# Reading a nanobody's interface with a ParB domain

The target is a ParB N-terminal domain-containing protein from Coriobacteriia, possibly just one domain of it. The site spans a strand, nearby loops and part of a helix.

Target: MLISDIIPYDRNARHNERAIPKVAESIREFGLRGTIGLESRENPVIVFGHTRVAACKSLGWTEIPDSKIEFCDDLTPDQIRLARARIPRA

Starting nanobody: QVQLVETGGGLVQTGGSLRLSCKASGRTLSDYVMGWFRQAPGKERDFVAKIRWDTGRTTYADSVKGRFTISRDNASNMVYLLMNNLKPEDTAVYYCAAADSSRLFFGFQENVDYWGQGTQVTVSS

Co-folded model of the target and the binder:
């Protein structure tokens, strides 16, 4: 999936800025670990993994492997809001 | 504890269909996300589909969307994967998986609590 197609959740982007360099170093050394959560294919707004997406972008990546993308179509809009509120630093 | 047992794997020709079954035992599943993963030889285990037990809402991998259908039967504690229009690329060991839904913040794919033993699906050309 192209990183340019991924839509950041604006409030989380402000909270993760300080962690980006350390996460980028980890990705450079060990690769991208775990999945990035997106609301849906049609509305690919980040649910979890904001810092890892930003770190990949800072490393010059243009894509996230499809194996590292997790869609959250099984969550309701309210459950997505709850998930964002409970993972402010991830 | 939850135990998961898959059945329904086998050999099928390209364009064919199979239905996988997963019997879950040991606990009430109302607080679980259930799903299927697959692993082809020499490859990592890949997500296929998931279903939230309480709502029946589903998510599919891009590679199977429109061809595969995940469903559950609450009365029998069964999860199914109906696989239509099978392709050689679908050849893999298929694993049933379960995760506590209270951990949705960490994603299903990273937080599977229970795995089945796997069932082989082979799609011949």
């Amino acid at each position: 999936m192209l990183i340019s197609d991924i839509i950041p959740y604006d409030r989380n982007a402000r909270h993760n800025e300080r962690a980006i360099p350390k996460v980028a170093e980890s990705i450079r050394e060990f690769g991208l670990r775990g999945t990035i959560g997106l609301e849906s294919r049609e509305n690919p707004v980040i649910v979890f993994g904001h810092t890892r997406v930003a770190a990949c972008k800072s490393l010059g990546w243009t894509e996230i492997p499809d194996s590292k993308i997790e869609f959250c179509d099984d969550l309701t809009p309210d459950q997505i809001r709850l998930a964002r509120a409970r993972i402010p630093r991830a | 504890q939850v135990q998961l047992v898959e059945t329904g794997g086998g050999l099928v020709q390209t364009g064919g269909s199979l239905r996988l079954s997963c019997k879950a035992s040991g606990r009430t599943l109302s607080d679980y996300v259930m799903g299927w993963f697959r692993q082809a030889p020499g490859k990592e285990r890949d997500f296929v589909a998931k279903i939230r037990w309480d709502t029946g809402r589903t998510t599919y991998a891009d590679s199977v969307k429109g061809r595969f259908t995940i469903s559950r039967d609450n009365a029998s504690n069964m999860v199914y994967l109906l696989m239509n229009n099978l392709k050689p690329e679908d050849t893999a060991v298929y694993y049933c998986a379960a995760a506590d839904s209270s951990r949705l913040f960490f994603g299903f794919q990273e937080n599977v609590d229970y795995w089945g033993q796997g069932t082989q699906v082979t799609v011949s050309s």

Numbering runs sequentially along each chain, and all replacements are in the nanobody. Every structure and outcome here comes from computation, not experiment.

## CDR2 and the acidic patch

Q: Step 1 tries R to I at position 57 and T to Y at position 58. R57 hydrogen-bonds to the target backbone at D73 and L75, while T58 only grazes the target. What happens?

A: The variant is predicted to bind worse than the start and is dropped. No reliable pose emerges. Isoleucine cannot supply arginine's hydrogen bonds, but either replacement could be responsible.

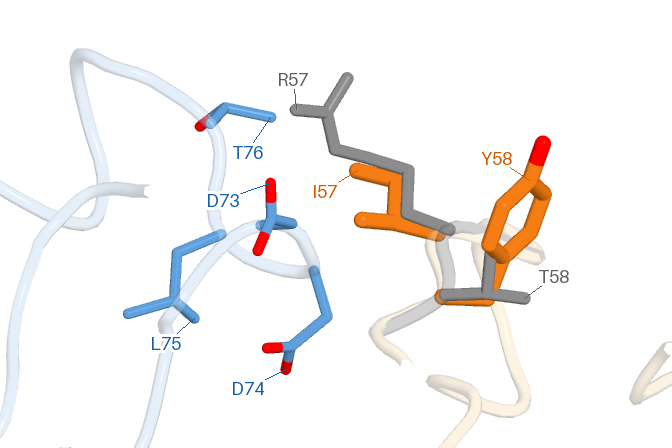
Replacements at 57 and 58 near target D73, D74 and L75, overlaid on the earlier pose, with old side chains gray, new ones orange and target residues blue. In every panel, a dashed line is a polar contact in that particular model; some don't hold up in repeat predictions, and the text doesn't count them.

Q: Step 2 makes K to R at position 50 and F to Y at position 106. K50 forms salt bridges with target E70 and D74; F106 brushes target F48. How does this fare?

A: Predicted affinity falls, and the starting design stays. The pose is uncertain. Arginine keeps the charge but may fit poorly, though the tyrosine's effect cannot be separated.

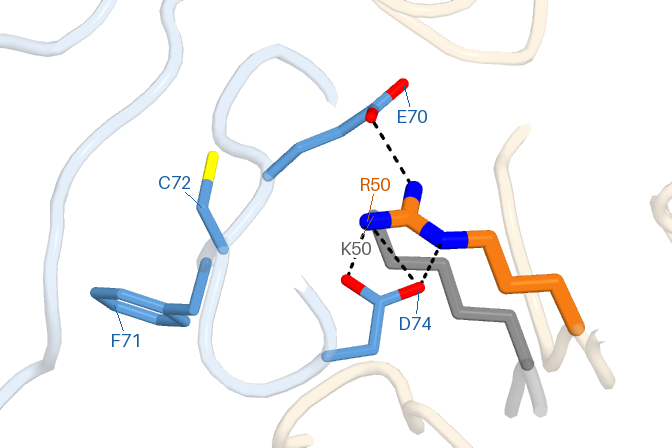
K to R at position 50, beside target E70 and D74.

Q: Step 3 is T to S at position 59. T59 rests against target F71 and D73 and hydrogen-bonds to D74. What follows?

A: This design is predicted to bind better and becomes the best design so far. S59 hydrogen-bonds to the target's F71 backbone, and binder R52 now meets target L75. Shedding a methyl group probably lets the hydroxyl settle against the strand.

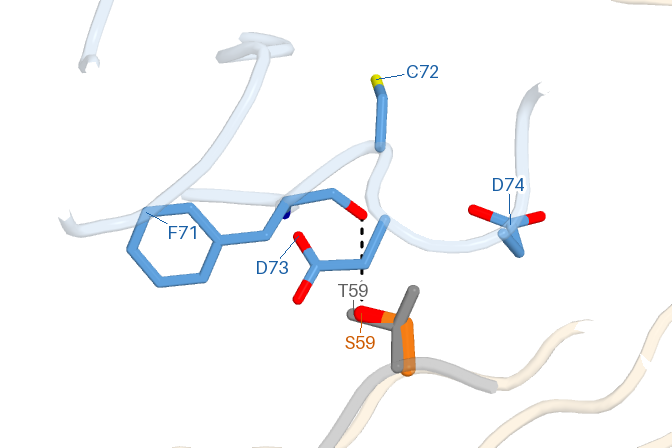
T to S at position 59, with target F71 through D74.

Q: Step 4 tries T to N at position 58, where threonine lightly contacts target D73 and D74. What is the effect?

A: Predicted affinity is essentially unchanged, so the replacement is not kept. Asparagine makes equally little contact, which may explain the result.

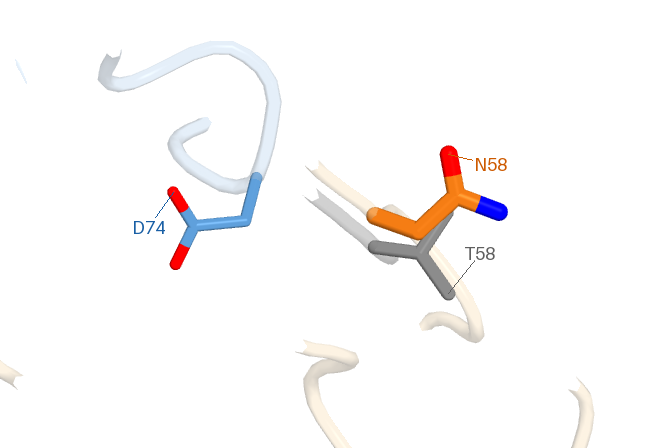
T to N at position 58, near target D74.

Q: Step 5 pairs T to N at position 58, still a marginal contact, with F to S at position 108, whose backbone hydrogen-bonds to target E70. What results?

A: The pair is expected to enhance affinity greatly and is carried forward. The pose shifts: binder N58 bonds backbone to backbone with target D74, and S108 just skims target G34. Framework E44 gains salt bridges to target R33 and K68, and framework D46 to K68. Since N58 alone was neutral, removing the bulky ring plausibly permits the shift, perhaps with N58's help.

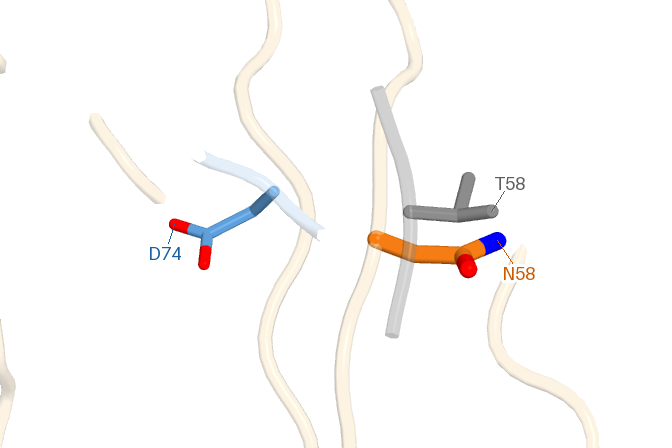
T to N at position 58, shown with target D74.

Q: Step 6 is S to V at position 59. Serine now hydrogen-bonds to target D73 and the backbones of F71 and D73. How does valine do?

A: Predicted affinity falls sharply, and serine stays. The complex cannot be placed reliably. Valine is branched and lacks a hydroxyl, probably a poor match for this close polar contact.

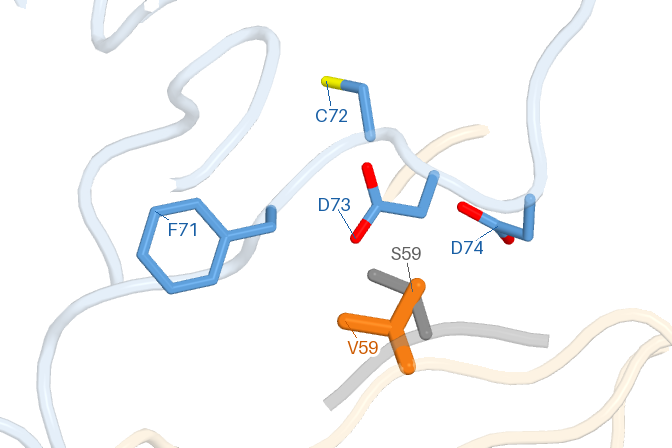
S to V at position 59, beside target F71 through D74.

Q: Step 7 combines R to F at position 57 with F to H at position 106. R57 bonds to the target's D73 and L75 backbone, and F106's backbone to target E70. What is predicted?

A: The variant is predicted to bind much worse and is discarded. It has no dependable pose. Losing arginine's hydrogen bonds is again a possible cause, but histidine may contribute.

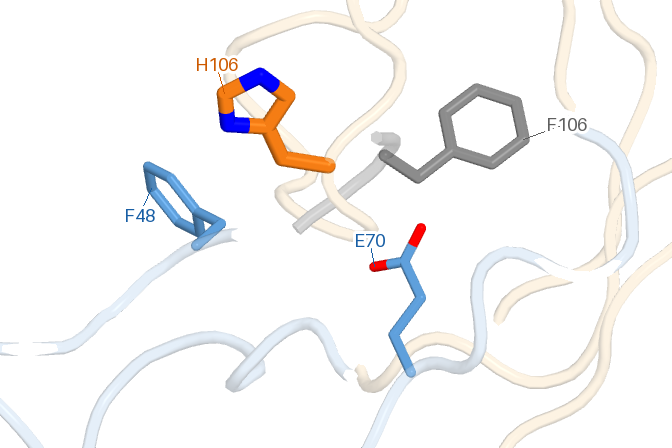
F to H at position 106, overlaid on the earlier pose near target F48 and E70.

Q: Step 8 tries K to F at position 50, where lysine bridges target E70 and D74. What happens?

A: This is expected to reduce affinity greatly, so it is set aside. No clear pose forms. A nonpolar ring would leave those carboxylates without their shared positive partner.

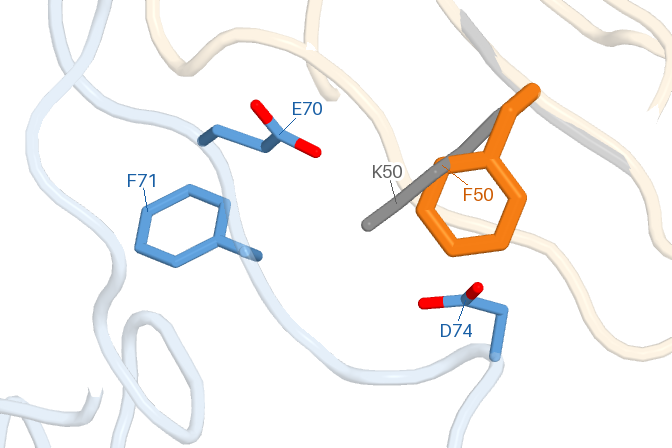
K to F at position 50, overlaid on the earlier pose with target E70 and D74.

Q: Step 9 tries K to Y at position 50, the same salt-bridging lysine. How does it compare with the best design so far?

A: It is predicted to bind far worse, and lysine remains. The pose is again unresolved. A hydroxyl on a bulky ring apparently cannot substitute for a charge on a slender chain.

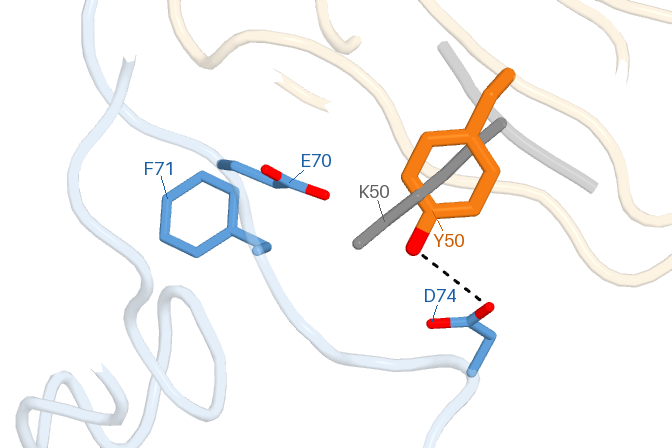
K to Y at position 50, near target E70 and D74.

## The strand and its flanking loops

Q: Step 10 makes N to Y at position 58 and G to R at position 107. N58's backbone bonds to target D74, and G107's to target T35 and E70. What follows?

A: Predicted affinity falls steeply, and neither is kept. No trustworthy pose appears. Large side chains could obstruct either close backbone approach.

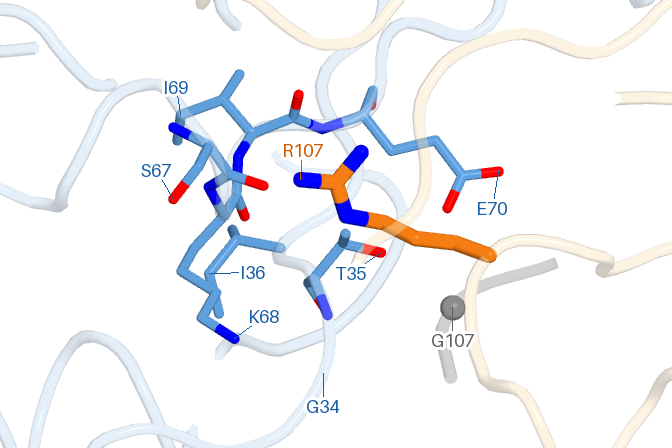
G to R at position 107, overlaid on the earlier pose among target T35, K68 and E70.

Q: Step 11 is S to D at position 59, whose hydroxyl bonds to target F71 and D73. What is the effect?

A: The design is predicted to bind much worse and is dropped. D59 gains a salt bridge to target R41 but sits near the like-charged D73. Binder N58 and Y60 lose their backbone bonds to the target, suggesting that repulsion disturbs the pairing.

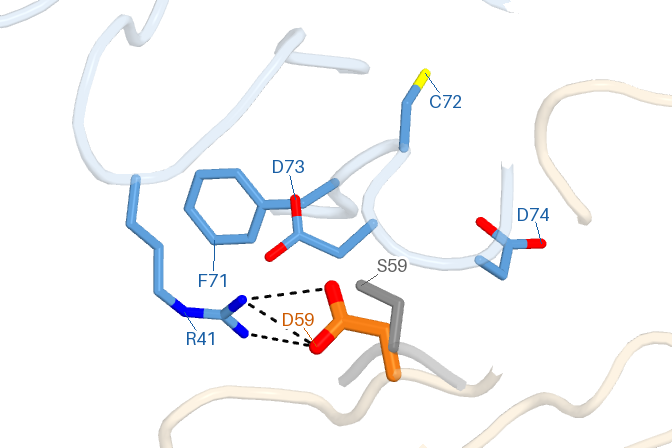
S to D at position 59, with target R41 and D73.

Q: Step 12 tries T to S at position 55 and V to I at position 112. Neither residue consistently touches the target. What results?

A: Predicted affinity rises, making this the best design so far. Neither new residue makes steady contact. Binder S59 trades its hydrogen bonds with target D73 for a bond to D74, and binder E44 leans on target R33. The contacts do not clearly explain the gain or credit either replacement.

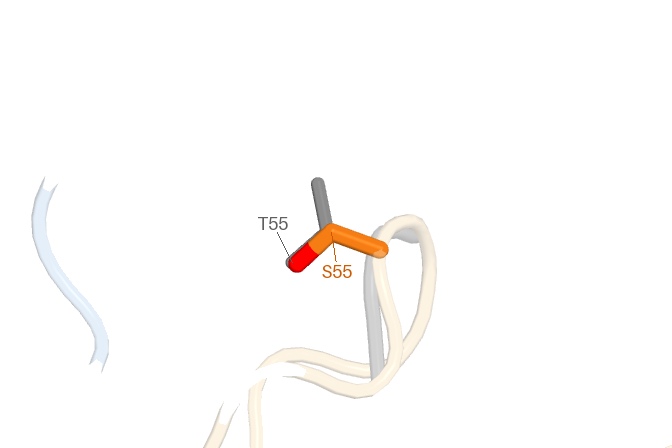
T to S at position 55, with no target residue close enough to draw.

## CDR3 and the helix

Q: Step 13 combines S to T at position 59 with L to V at position 104. S59 bonds to target F71 and D74; L104 nestles against target L75, Q79 and A83. How does this fare?

A: The combination is expected to reduce affinity greatly and is not adopted. T59 loses the hydrogen bond to F71, and V104 touches target C72 and L75 without reaching the helix. Binder N58 and Y60 lose their backbone pairing. Both replacements may contribute.

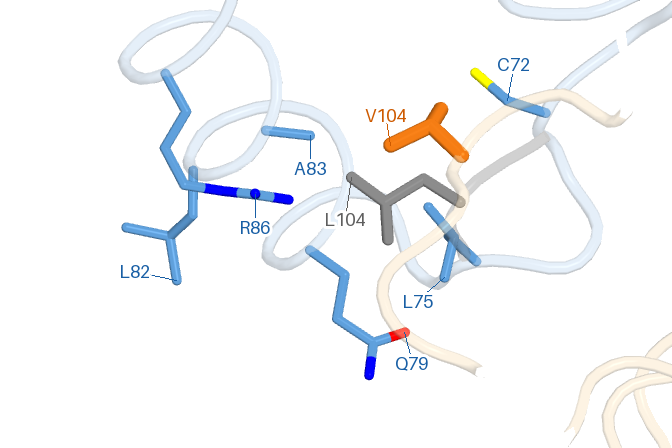
L to V at position 104, near target L75, Q79 and A83.

Q: Step 14 makes L to W at position 104, which lies against the target helix, and G to Q at position 107, whose backbone bonds to target T35 and E70. What happens?

A: Predicted affinity falls a long way, and both are discarded. The pose is indeterminate. Added bulk at either position could crowd the interface.

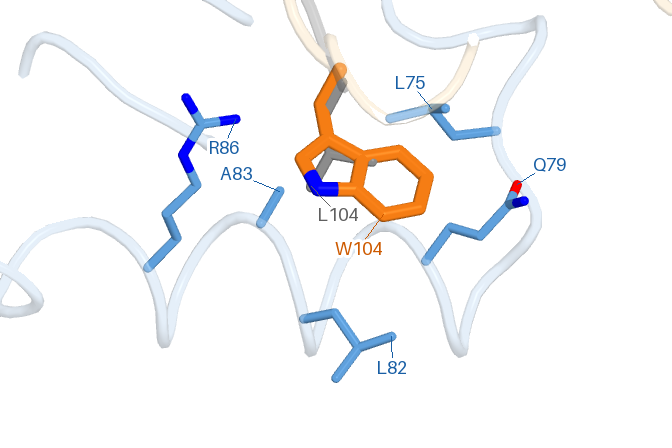
L to W at position 104, beside target L75, Q79 and A83.

Q: Step 15 is L to A at position 104, where leucine contacts target L75, Q79 and A83. What is predicted?

A: It is predicted to bind worse, so leucine stays. Alanine makes only glancing contacts and is probably too short to cover this largely nonpolar patch.

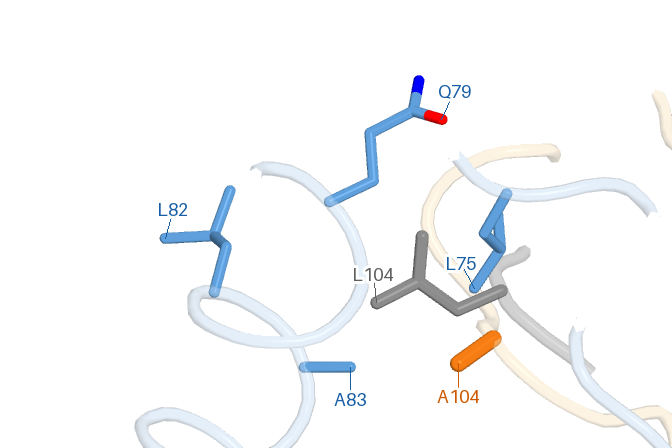
L to A at position 104, with target L75, Q79 and A83.

Q: Step 16 tries S to A at position 59 and F to T at position 106. S59 bonds to target F71 and D74, and F106's backbone to target E70. What follows?

A: Predicted affinity falls markedly, and the pair is dropped. A59 merely rests on D74, while T106 has no lasting contact. The missing hydrogen bonds at both positions may matter.

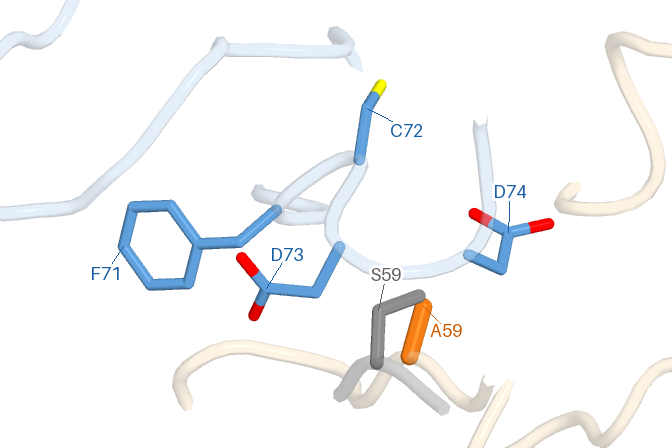
S to A at position 59, near target F71 through D74.

## What this target wants

The best design overall comes from step 12 and is predicted to bind far better than the start, with a confidently modelled interface. It carries S55, N58, S59, S108 and I112.

Final nanobody: QVQLVETGGGLVQTGGSLRLSCKASGRTLSDYVMGWFRQAPGKERDFVAKIRWDSGRNSYADSVKGRFTISRDNASNMVYLLMNNLKPEDTAVYYCAAADSSRLFFGSQENIDYWGQGTQVTVSS

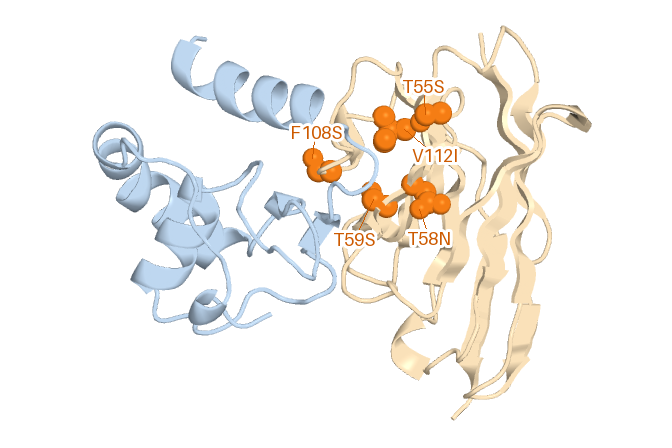
The final complex, with the target pale blue, the nanobody pale orange and side chains differing from the start as orange spheres.

The predictions favor positive charge facing the target's acidic patch: binder K50 between E70 and D74, with R52 and R57 near D74. They favor a small hydroxyl-bearing serine at binder position 59, flanked by backbone pairing from N58 and Y60. Framework E44 and D46 complement the target's basic R33 and K68, while framework D62 and K65 pair with target R41 and D73.

In CDR3, the predictions favor leucine at 104 against the helix and serine at 108 alongside N58. Keeping R57, F106 and G107 looks prudent, although they were only replaced in combinations. The choices to avoid are aromatic rings at 50, branching or negative charge at 59, and a much shorter side chain at 104.